Engineer: The target is a GntR family transcriptional regulator from Planococcaceae: MDGEKPIYLQIAEWLEKEIIDGTLKADDKVYSQYQLAELFTINPATAGKGLTILLDAELIYKKRGLGTFVSPDAREKLLEKRRGLTLRRIIRELLDEAHLLGIEEQQLFQLIQSEGKGGA

The starting nanobody, numbered sequentially along its chain, is: EVQLQASGGGLVQAGGSLRLSCAASGSNFRIISSAWYRQSPGKERELVAKSNKGRIFYADSVKGRFTISNDAAKNTVDLQMNSLKPEDTAVYYCNAYALIYSDDGDYLSYVWGQGTQVTVSS

Predicted complex (target, then binder):
């Protein structure tokens, strides 16, 4: 990960990944800002900014007096967003870098296959 | 910098048990979340168990048979695997999400350990 992002953005991205990988399931209770503050050793206001990002995206929701919970459609929203926008952006960046370095399309395809086999 | 070392793999008969350990070493880091993944031949790597201070997750395929735990004295995250099946045969990897302290600013990163082979014979 790029270490130049504010830590509350990194925490928000971490929570999104927890939802995507199934660690946090629909209607599960999410960490409070105080639990996140303790876990990451940061002040609660900073942890709260991370939660607000997910609240604003409707990936989590509040139940009055009971806390904050994962929205029923959160995982599907995140997968759709990442497949449509995030993946395309990364692919575009990859193609731009290959062009800059003079890497031909066929060579790039072979590199992708090689990385997939070594990583899988 | 932080390094993870997985150990405890081996050959065991079906129904047997193994205990895997993941040791973290290095300086200037704090572990936020620890996990065990596995990869069987021809399949993608899958999450097996995860421990985030106070929250524990298990994949459905291992619930009731595997237990993840922290050993503070050894600074390890262990995976106790009981009632092993041939389907559990895989390379097991430990993983951590860590807060790294740096002069240029603290940051969060995933760190992977080397795999350890678990083979369950029928």
């Amino acid at each position: 990960m790029d270490g130049e992002k504010p830590i509350y953005l990194q925490i928000a991205e971490w929570l999104e990944k927890e939802i995507i990988d199934g660690t946090l399931k629909a209607d599960d209770k999410v960490y409070s800002q105080y639990q996140l503050a303790e876990l990451f050793t940061i002040n609660p206001a900073t942890a709260g900014k991370g939660l607000t990002i997910l609240l604003d995206a409707e990936l989590i929701y509040k139940k009055r007096g009971l806390g904050t919970f994962v929205s029923p459609d959160a995982r599907e929203k995140l997968l759709e967003k990442r497949r449509g926008l995030t993946l395309r952006r990364i692919i575009r960046e990859l193609l731009d870098e290959a062009h800059l370095l003079g890497i031909e399309e066929q060579q790039l395809f072979q590199l992708i296959q090689s990385e997939g086999k070594g990583g899988a | 910098e932080v390094q993870l070392q997985a150990s405890g793999g081996g050959l065991v008969q079906a129904g047997g048990s193994l205990r895997l350990s993941c040791a973290a070493s290095g300086s200037n880091f704090r572990i936020i979340s620890s996990a065990w993944y596995r990869q069987s031949p021809g399949k993608e790597r899958e999450l097996v168990a995860k421990s985030n201070k106070g929250r524990i997750f298990y994949a459905d395929s291992v619930k009731g048979r595997f237990t993840i735990s922290n050993d503070a004295a050894k600074n390890t995250v262990d995976l106790q695997m009981n009632s092993l099946k041939p389907e559990d045969t895989a390379v097991y990897y430990c993983n951590a999400y860590a807060l790294i302290y740096s002069d240029d600013g603290d940051y969060l990163s995933y760190v992977w350990g080397q795999g350890t082979q678990v083979t369950v014979s029928s």

Analyst: All structures and binding effects here are computed, not measured, and may be mistaken.

Engineer: What does F57D/L108F do to the nanobody?

Analyst: It is predicted to bind much more weakly. Originally, F57 in CDR2 rests on the target's G22 and T23, while L108 in CDR3 packs against target I7, Q10 and F40. The mutant has no reliable pose, so either the added charge or the added bulk could be responsible.

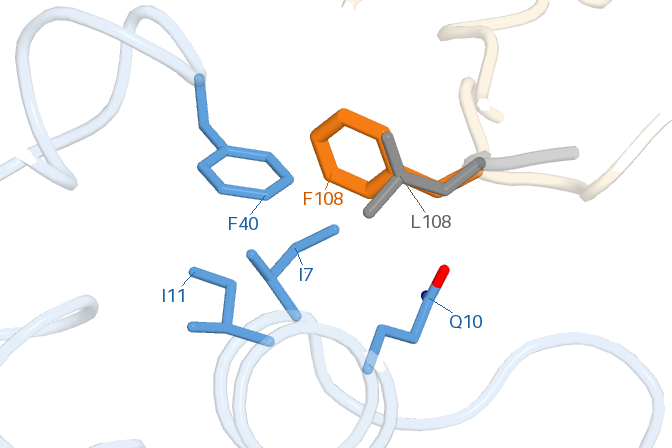
L108F near target I7, Q10, I11 and F40, with the old side chain gray, the new one orange and the target blue. Only one of the repeated predictions is pictured each time, with dashes for its possible hydrogen bonds; some don't hold up in repeat predictions, and the text doesn't count them.

Engineer: What about R30E/S33P in CDR1?

Analyst: The pair is predicted to be very harmful. R30 hydrogen-bonds to target T41 and the backbone of E38 and L39, while S33 grazes target W14. Glutamate cannot donate those bonds, and proline may distort the loop, but the new pose is too uncertain to say.

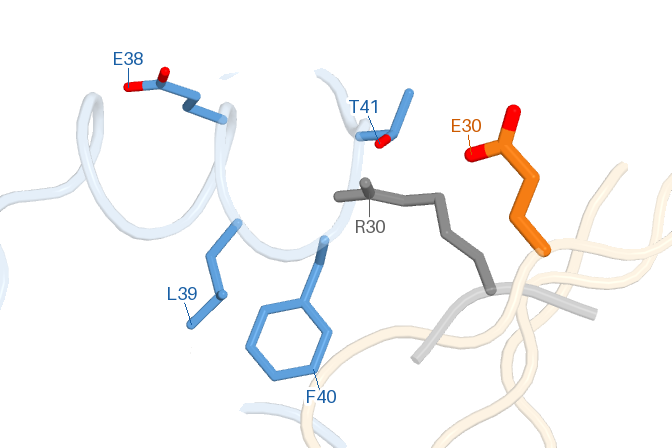
R30E beside target E38, L39, F40 and T41.

Engineer: And F57V alone?

Analyst: This mutant is predicted to bind more weakly. Its placement is uncertain, but valine may be too short to replace the ring against target G22 and T23.

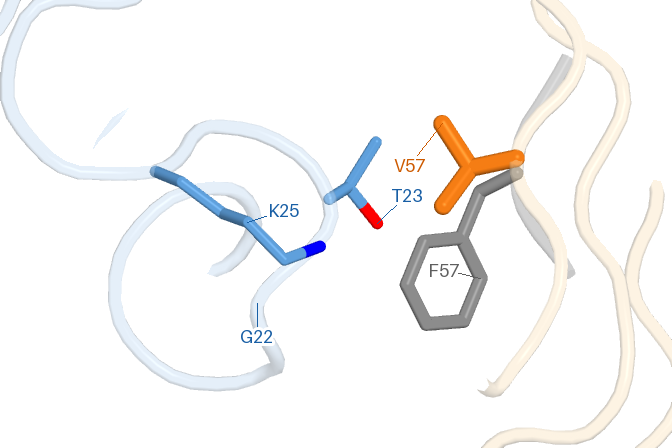
F57V beside target G22, T23 and K25.

Engineer: How does L99M in CDR3 fare?

Analyst: It is predicted to bind more tightly and becomes the incumbent. Leucine only brushes target I7 and F40, whereas methionine settles against I7, probably helped by its longer, flexible chain. Binder R30 also gains a hydrogen bond to the target's F40 backbone.

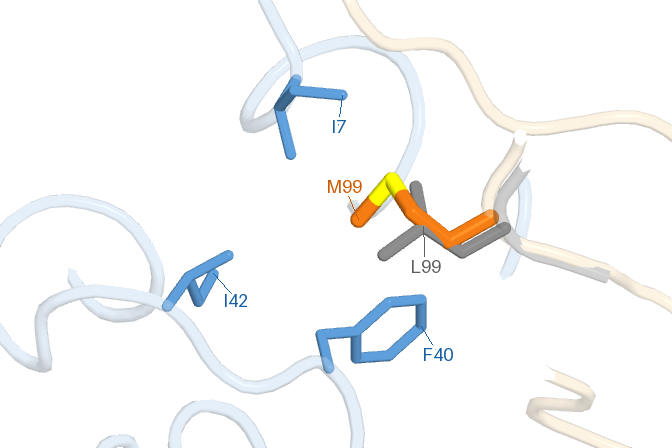
L99M among target I7, F40 and I42.

Engineer: Suppose we add R30L/I32Y?

Analyst: Much weaker binding is predicted, with no dependable pose. Leucine cannot make R30's hydrogen bonds around target L39, F40 and T41. Tyrosine may also be too large where I32 packs against L39 and F40.

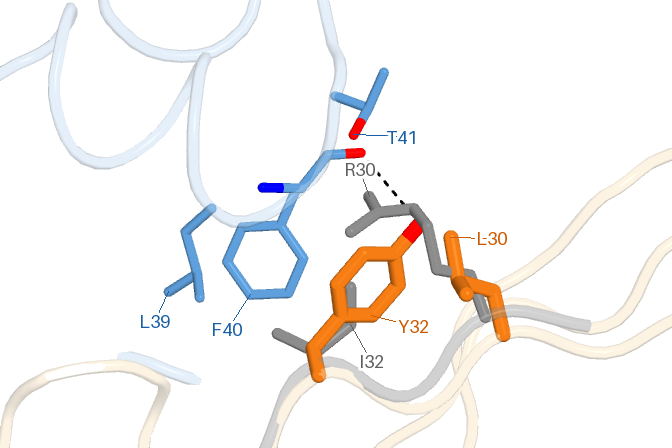
I32Y and R30L near target L39, F40 and T41.

Engineer: What happens with N52S/Y110E?

Analyst: These are predicted to be helpful, and both carry forward. In CDR2, N52 hydrogen-bonds to target Y31, while serine bonds to E18 instead. In CDR3, glutamate gives up most of Y110's contact with target K17. Binder I32 and S33 now engage target W14, though R30 loses some hydrogen bonds. The gain cannot be assigned to either substitution.

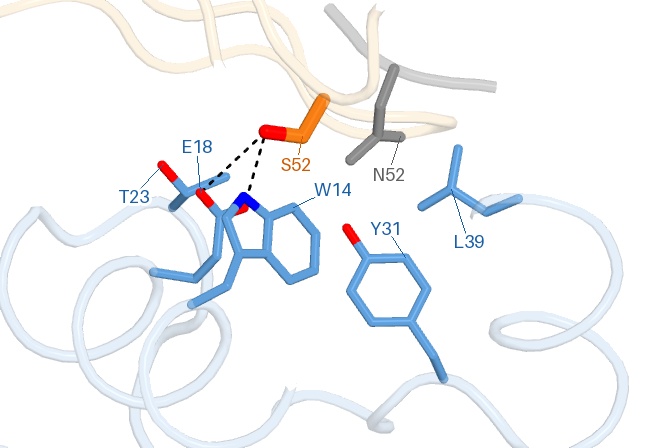
N52S with target W14, E18, T23, Y31 and L39.

Engineer: Next, R30Y/R55W?

Analyst: That mutant is predicted to bind far more weakly. R55 in CDR2 packs on target T23, L24 and Y31, forms a salt bridge with D28 and bonds to the K29 backbone. Tryptophan keeps only Y31, and Y30 loses the arginine's bond to the target's L39 backbone. New salt bridges elsewhere apparently cannot compensate.

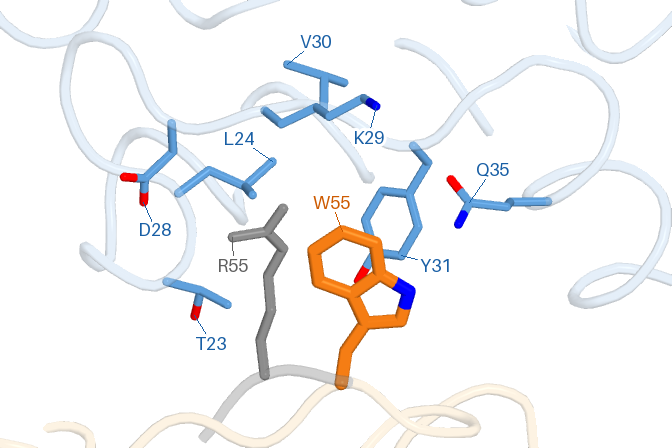
R55W near target T23, L24, D28, K29, Y31 and Q35.

Engineer: What if we revert with M99L?

Analyst: The reversion is predicted to be harmful. Methionine lies against both target I7 and F40, but leucine retains only F40, and binder Y101 loses its hold on target F40 and T41. This supports the idea that reaching I7 matters.

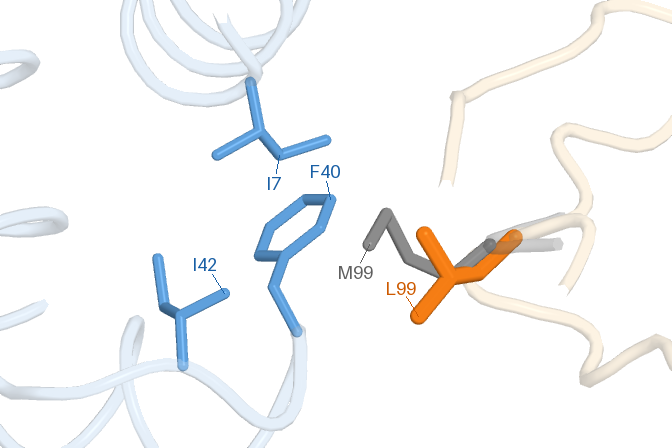
M99L beside target I7, F40 and I42.

Engineer: How about Y101H/L108V, both in CDR3?

Analyst: The prediction is much weaker binding. Y101 bonds to the target's F40 backbone and packs on T41, while histidine finds no lasting contact. V108 keeps the backbone hydrogen bond to target Q10 and the packing on Q10 and F40, but misses W14, presumably because it is shorter than leucine. Either loss could contribute.

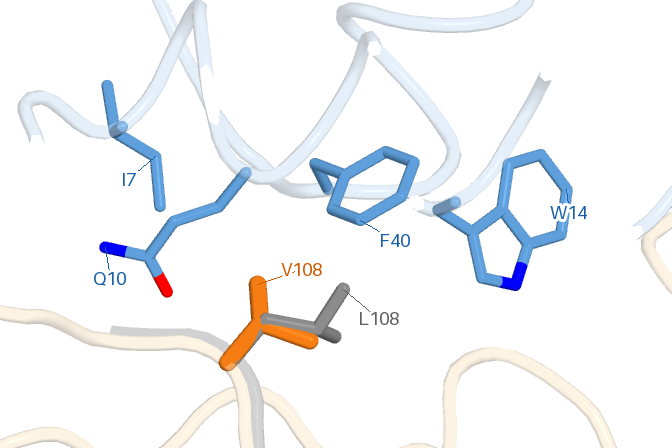
L108V facing target I7, Q10, W14 and F40.

Engineer: And S33V?

Analyst: On its own it is predicted to be very harmful. Serine's hydrogen bond to target W14 gives way to nonpolar packing, while binder I32 loses W14 and S52 switches from target E18 to Y31. A branched side chain may crowd this spot and shift its neighbours.

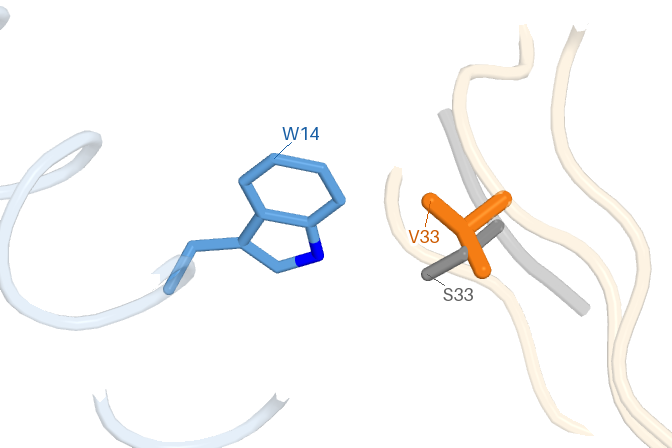
S33V next to target W14.

Engineer: What comes of F57I/D106E?

Analyst: The pair is predicted to be harmless, with no clear gain, so the incumbent stays. F57 now only skims the target around D21, G22 and T23, where isoleucine packs more closely. In CDR3, D106 grazes target I7, while glutamate reaches I42. Losing binder S33's bond to target W14 and framework L47's contact with target D21 may offset these additions.

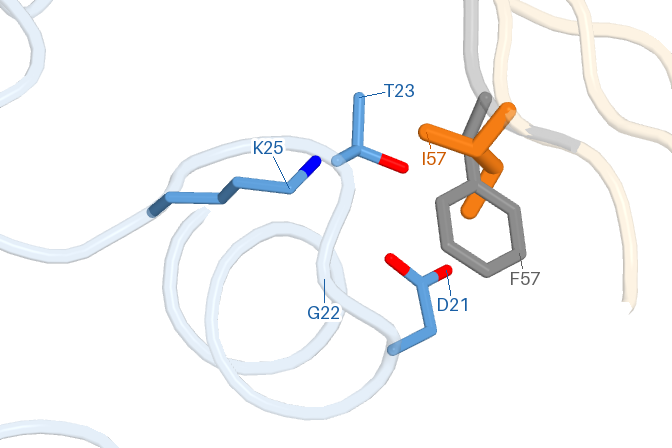
F57I alongside target D21, G22, T23 and K25.

Engineer: What does M99F do?

Analyst: It is predicted to bind more weakly. The ring keeps methionine's contacts with target I7 and F40 and adds I42, but binder S33 loses its bond to W14 and Y101 lifts off T41. A rigid ring may gain its extra contact at the neighbours' expense.

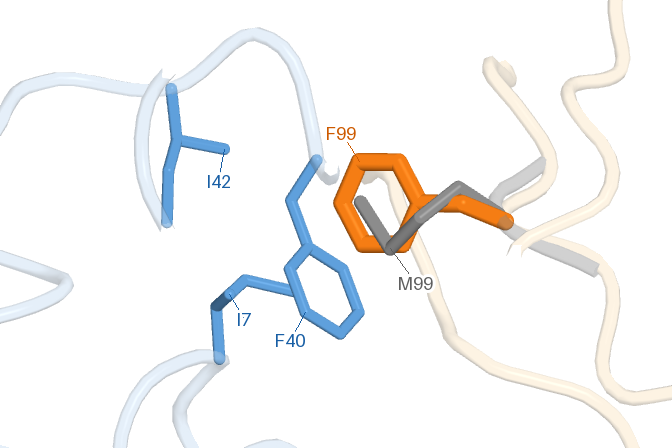
M99F among target I7, F40 and I42.

Engineer: And I32L in CDR1?

Analyst: This is predicted to be strongly harmful. Both isomers pack against target W14, L39 and F40, though binder S33 loses W14 and M99 loses F40. The contacts hardly explain so large a drop; the position of the branch may matter for fit.

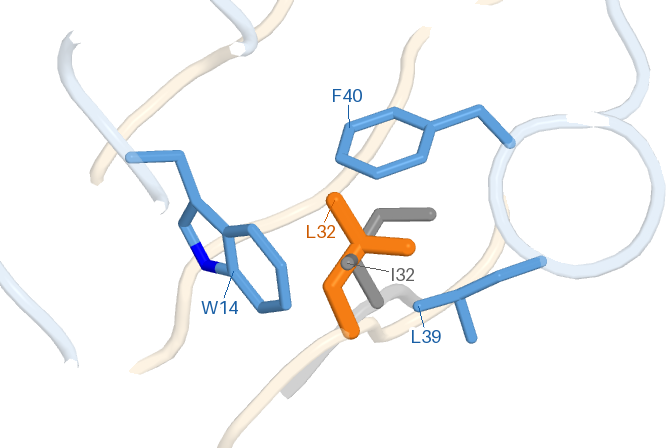
I32L against target W14, L39 and F40.

Engineer: What about R30V/L108W?

Analyst: Far weaker binding is predicted, and no trustworthy pose emerges. Valine cannot replace R30's hydrogen bond to the target's L39 backbone, and tryptophan may overfill the space L108 occupies against target Q10, W14 and F40.

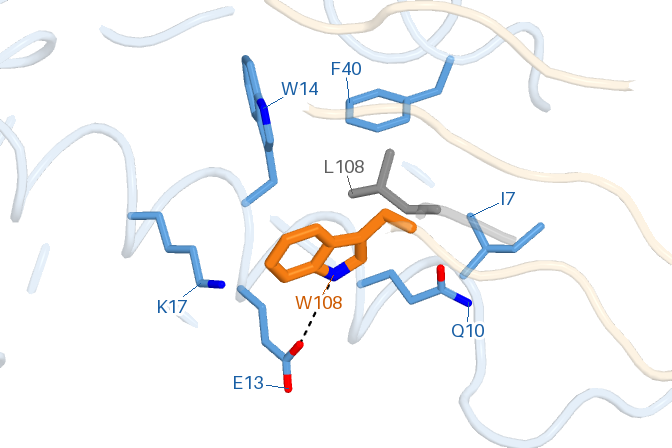
L108W near target I7, Q10, E13, W14, K17 and F40.

Engineer: How does G54F/Y101L fare?

Analyst: It is predicted to bind more tightly and takes over as the incumbent. G54 in CDR2 has no lasting contact, whereas phenylalanine lies against target Y31, Q35 and E38. L101 gives up tyrosine's contacts with target F40 and T41. Binder R30 and K50 gain hydrogen bonds to target T41 and T23, while S33 and S52 lose theirs. The ring's new packing is a plausible cause, though neither substitution appears alone.

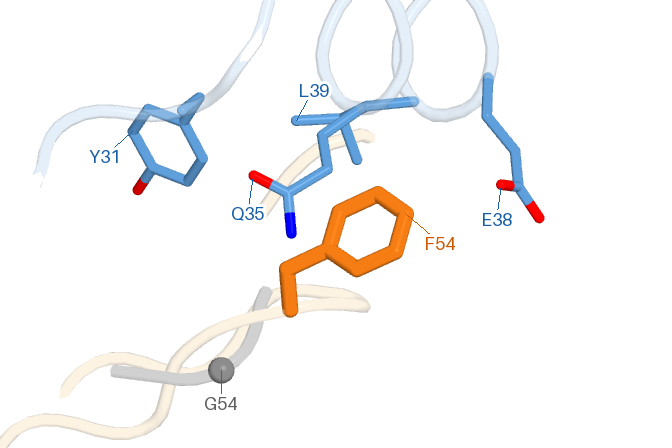
G54F beside target Y31, Q35, E38 and L39.

Engineer: And F54L/M99F?

Analyst: Together they are predicted to be harmful. L54 keeps target Y31 and Q35 but trades E38 for L39, and binder K53 loses its salt bridge to E38. F99 holds target I7 but drops F40. Since M99F is also unfavorable alone, leucine's share is unclear.

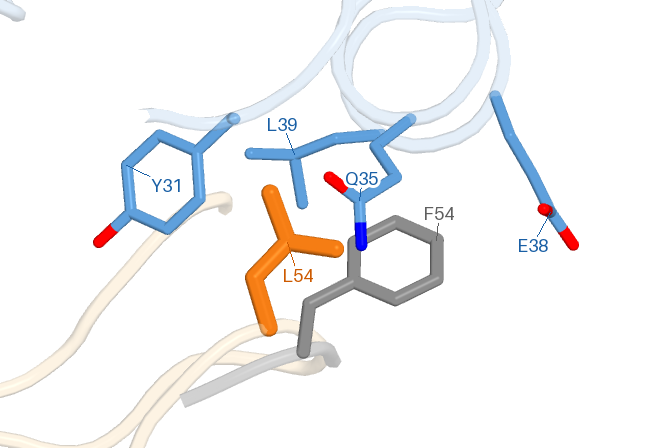
F54L beside target Y31, Q35, E38 and L39.

Engineer: Which design comes out best overall?

Analyst: The one carrying N52S/G54F/L99M/Y101L/Y110E, which has a confidently modelled interface and is predicted to bind much more tightly than the start: EVQLQASGGGLVQAGGSLRLSCAASGSNFRIISSAWYRQSPGKERELVAKSSKFRIFYADSVKGRFTISNDAAKNTVDLQMNSLKPEDTAVYYCNAYAMILSDDGDYLSEVWGQGTQVTVSS

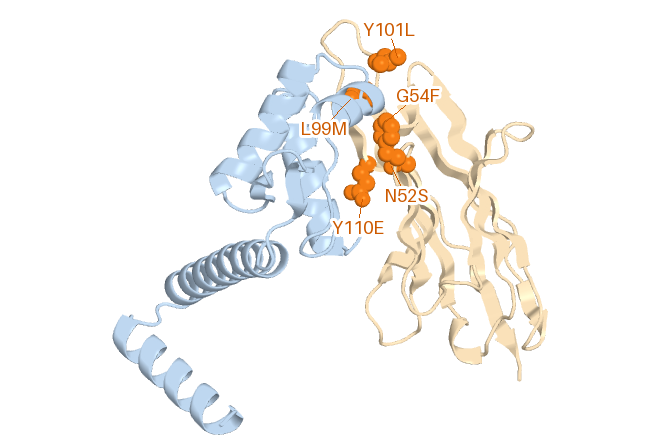
The final complex, with the target pale blue, the binder pale orange and side chains that differ from the start as orange spheres.

Engineer: So what does this target want from a binder?

Analyst: The predictions favor closely fitted nonpolar side chains on the target's I7, W14, L39 and F40: isoleucine at binder position 32, flexible methionine at 99 and leucine at 108, with Y97 against W14. A small serine suits 33. The best design also has an aromatic ring at 54 against target Y31, Q35 and E38, and position 57 seems to need more than valine over target G22 and T23.

Around these, the models favor keeping the basic residues. Binder K50 pairs with target E18 and D21, K53 pairs with E38, and R55 and R30 hydrogen-bond to the K29 backbone and T41, respectively. Every mutant lacking R30 is predicted to bind much more weakly, though each carries another substitution too.

The predictions argue against valine at 33 or 57, leucine at 32, leucine or phenylalanine at 99 and, less certainly, resizing 108 or putting tryptophan at 55.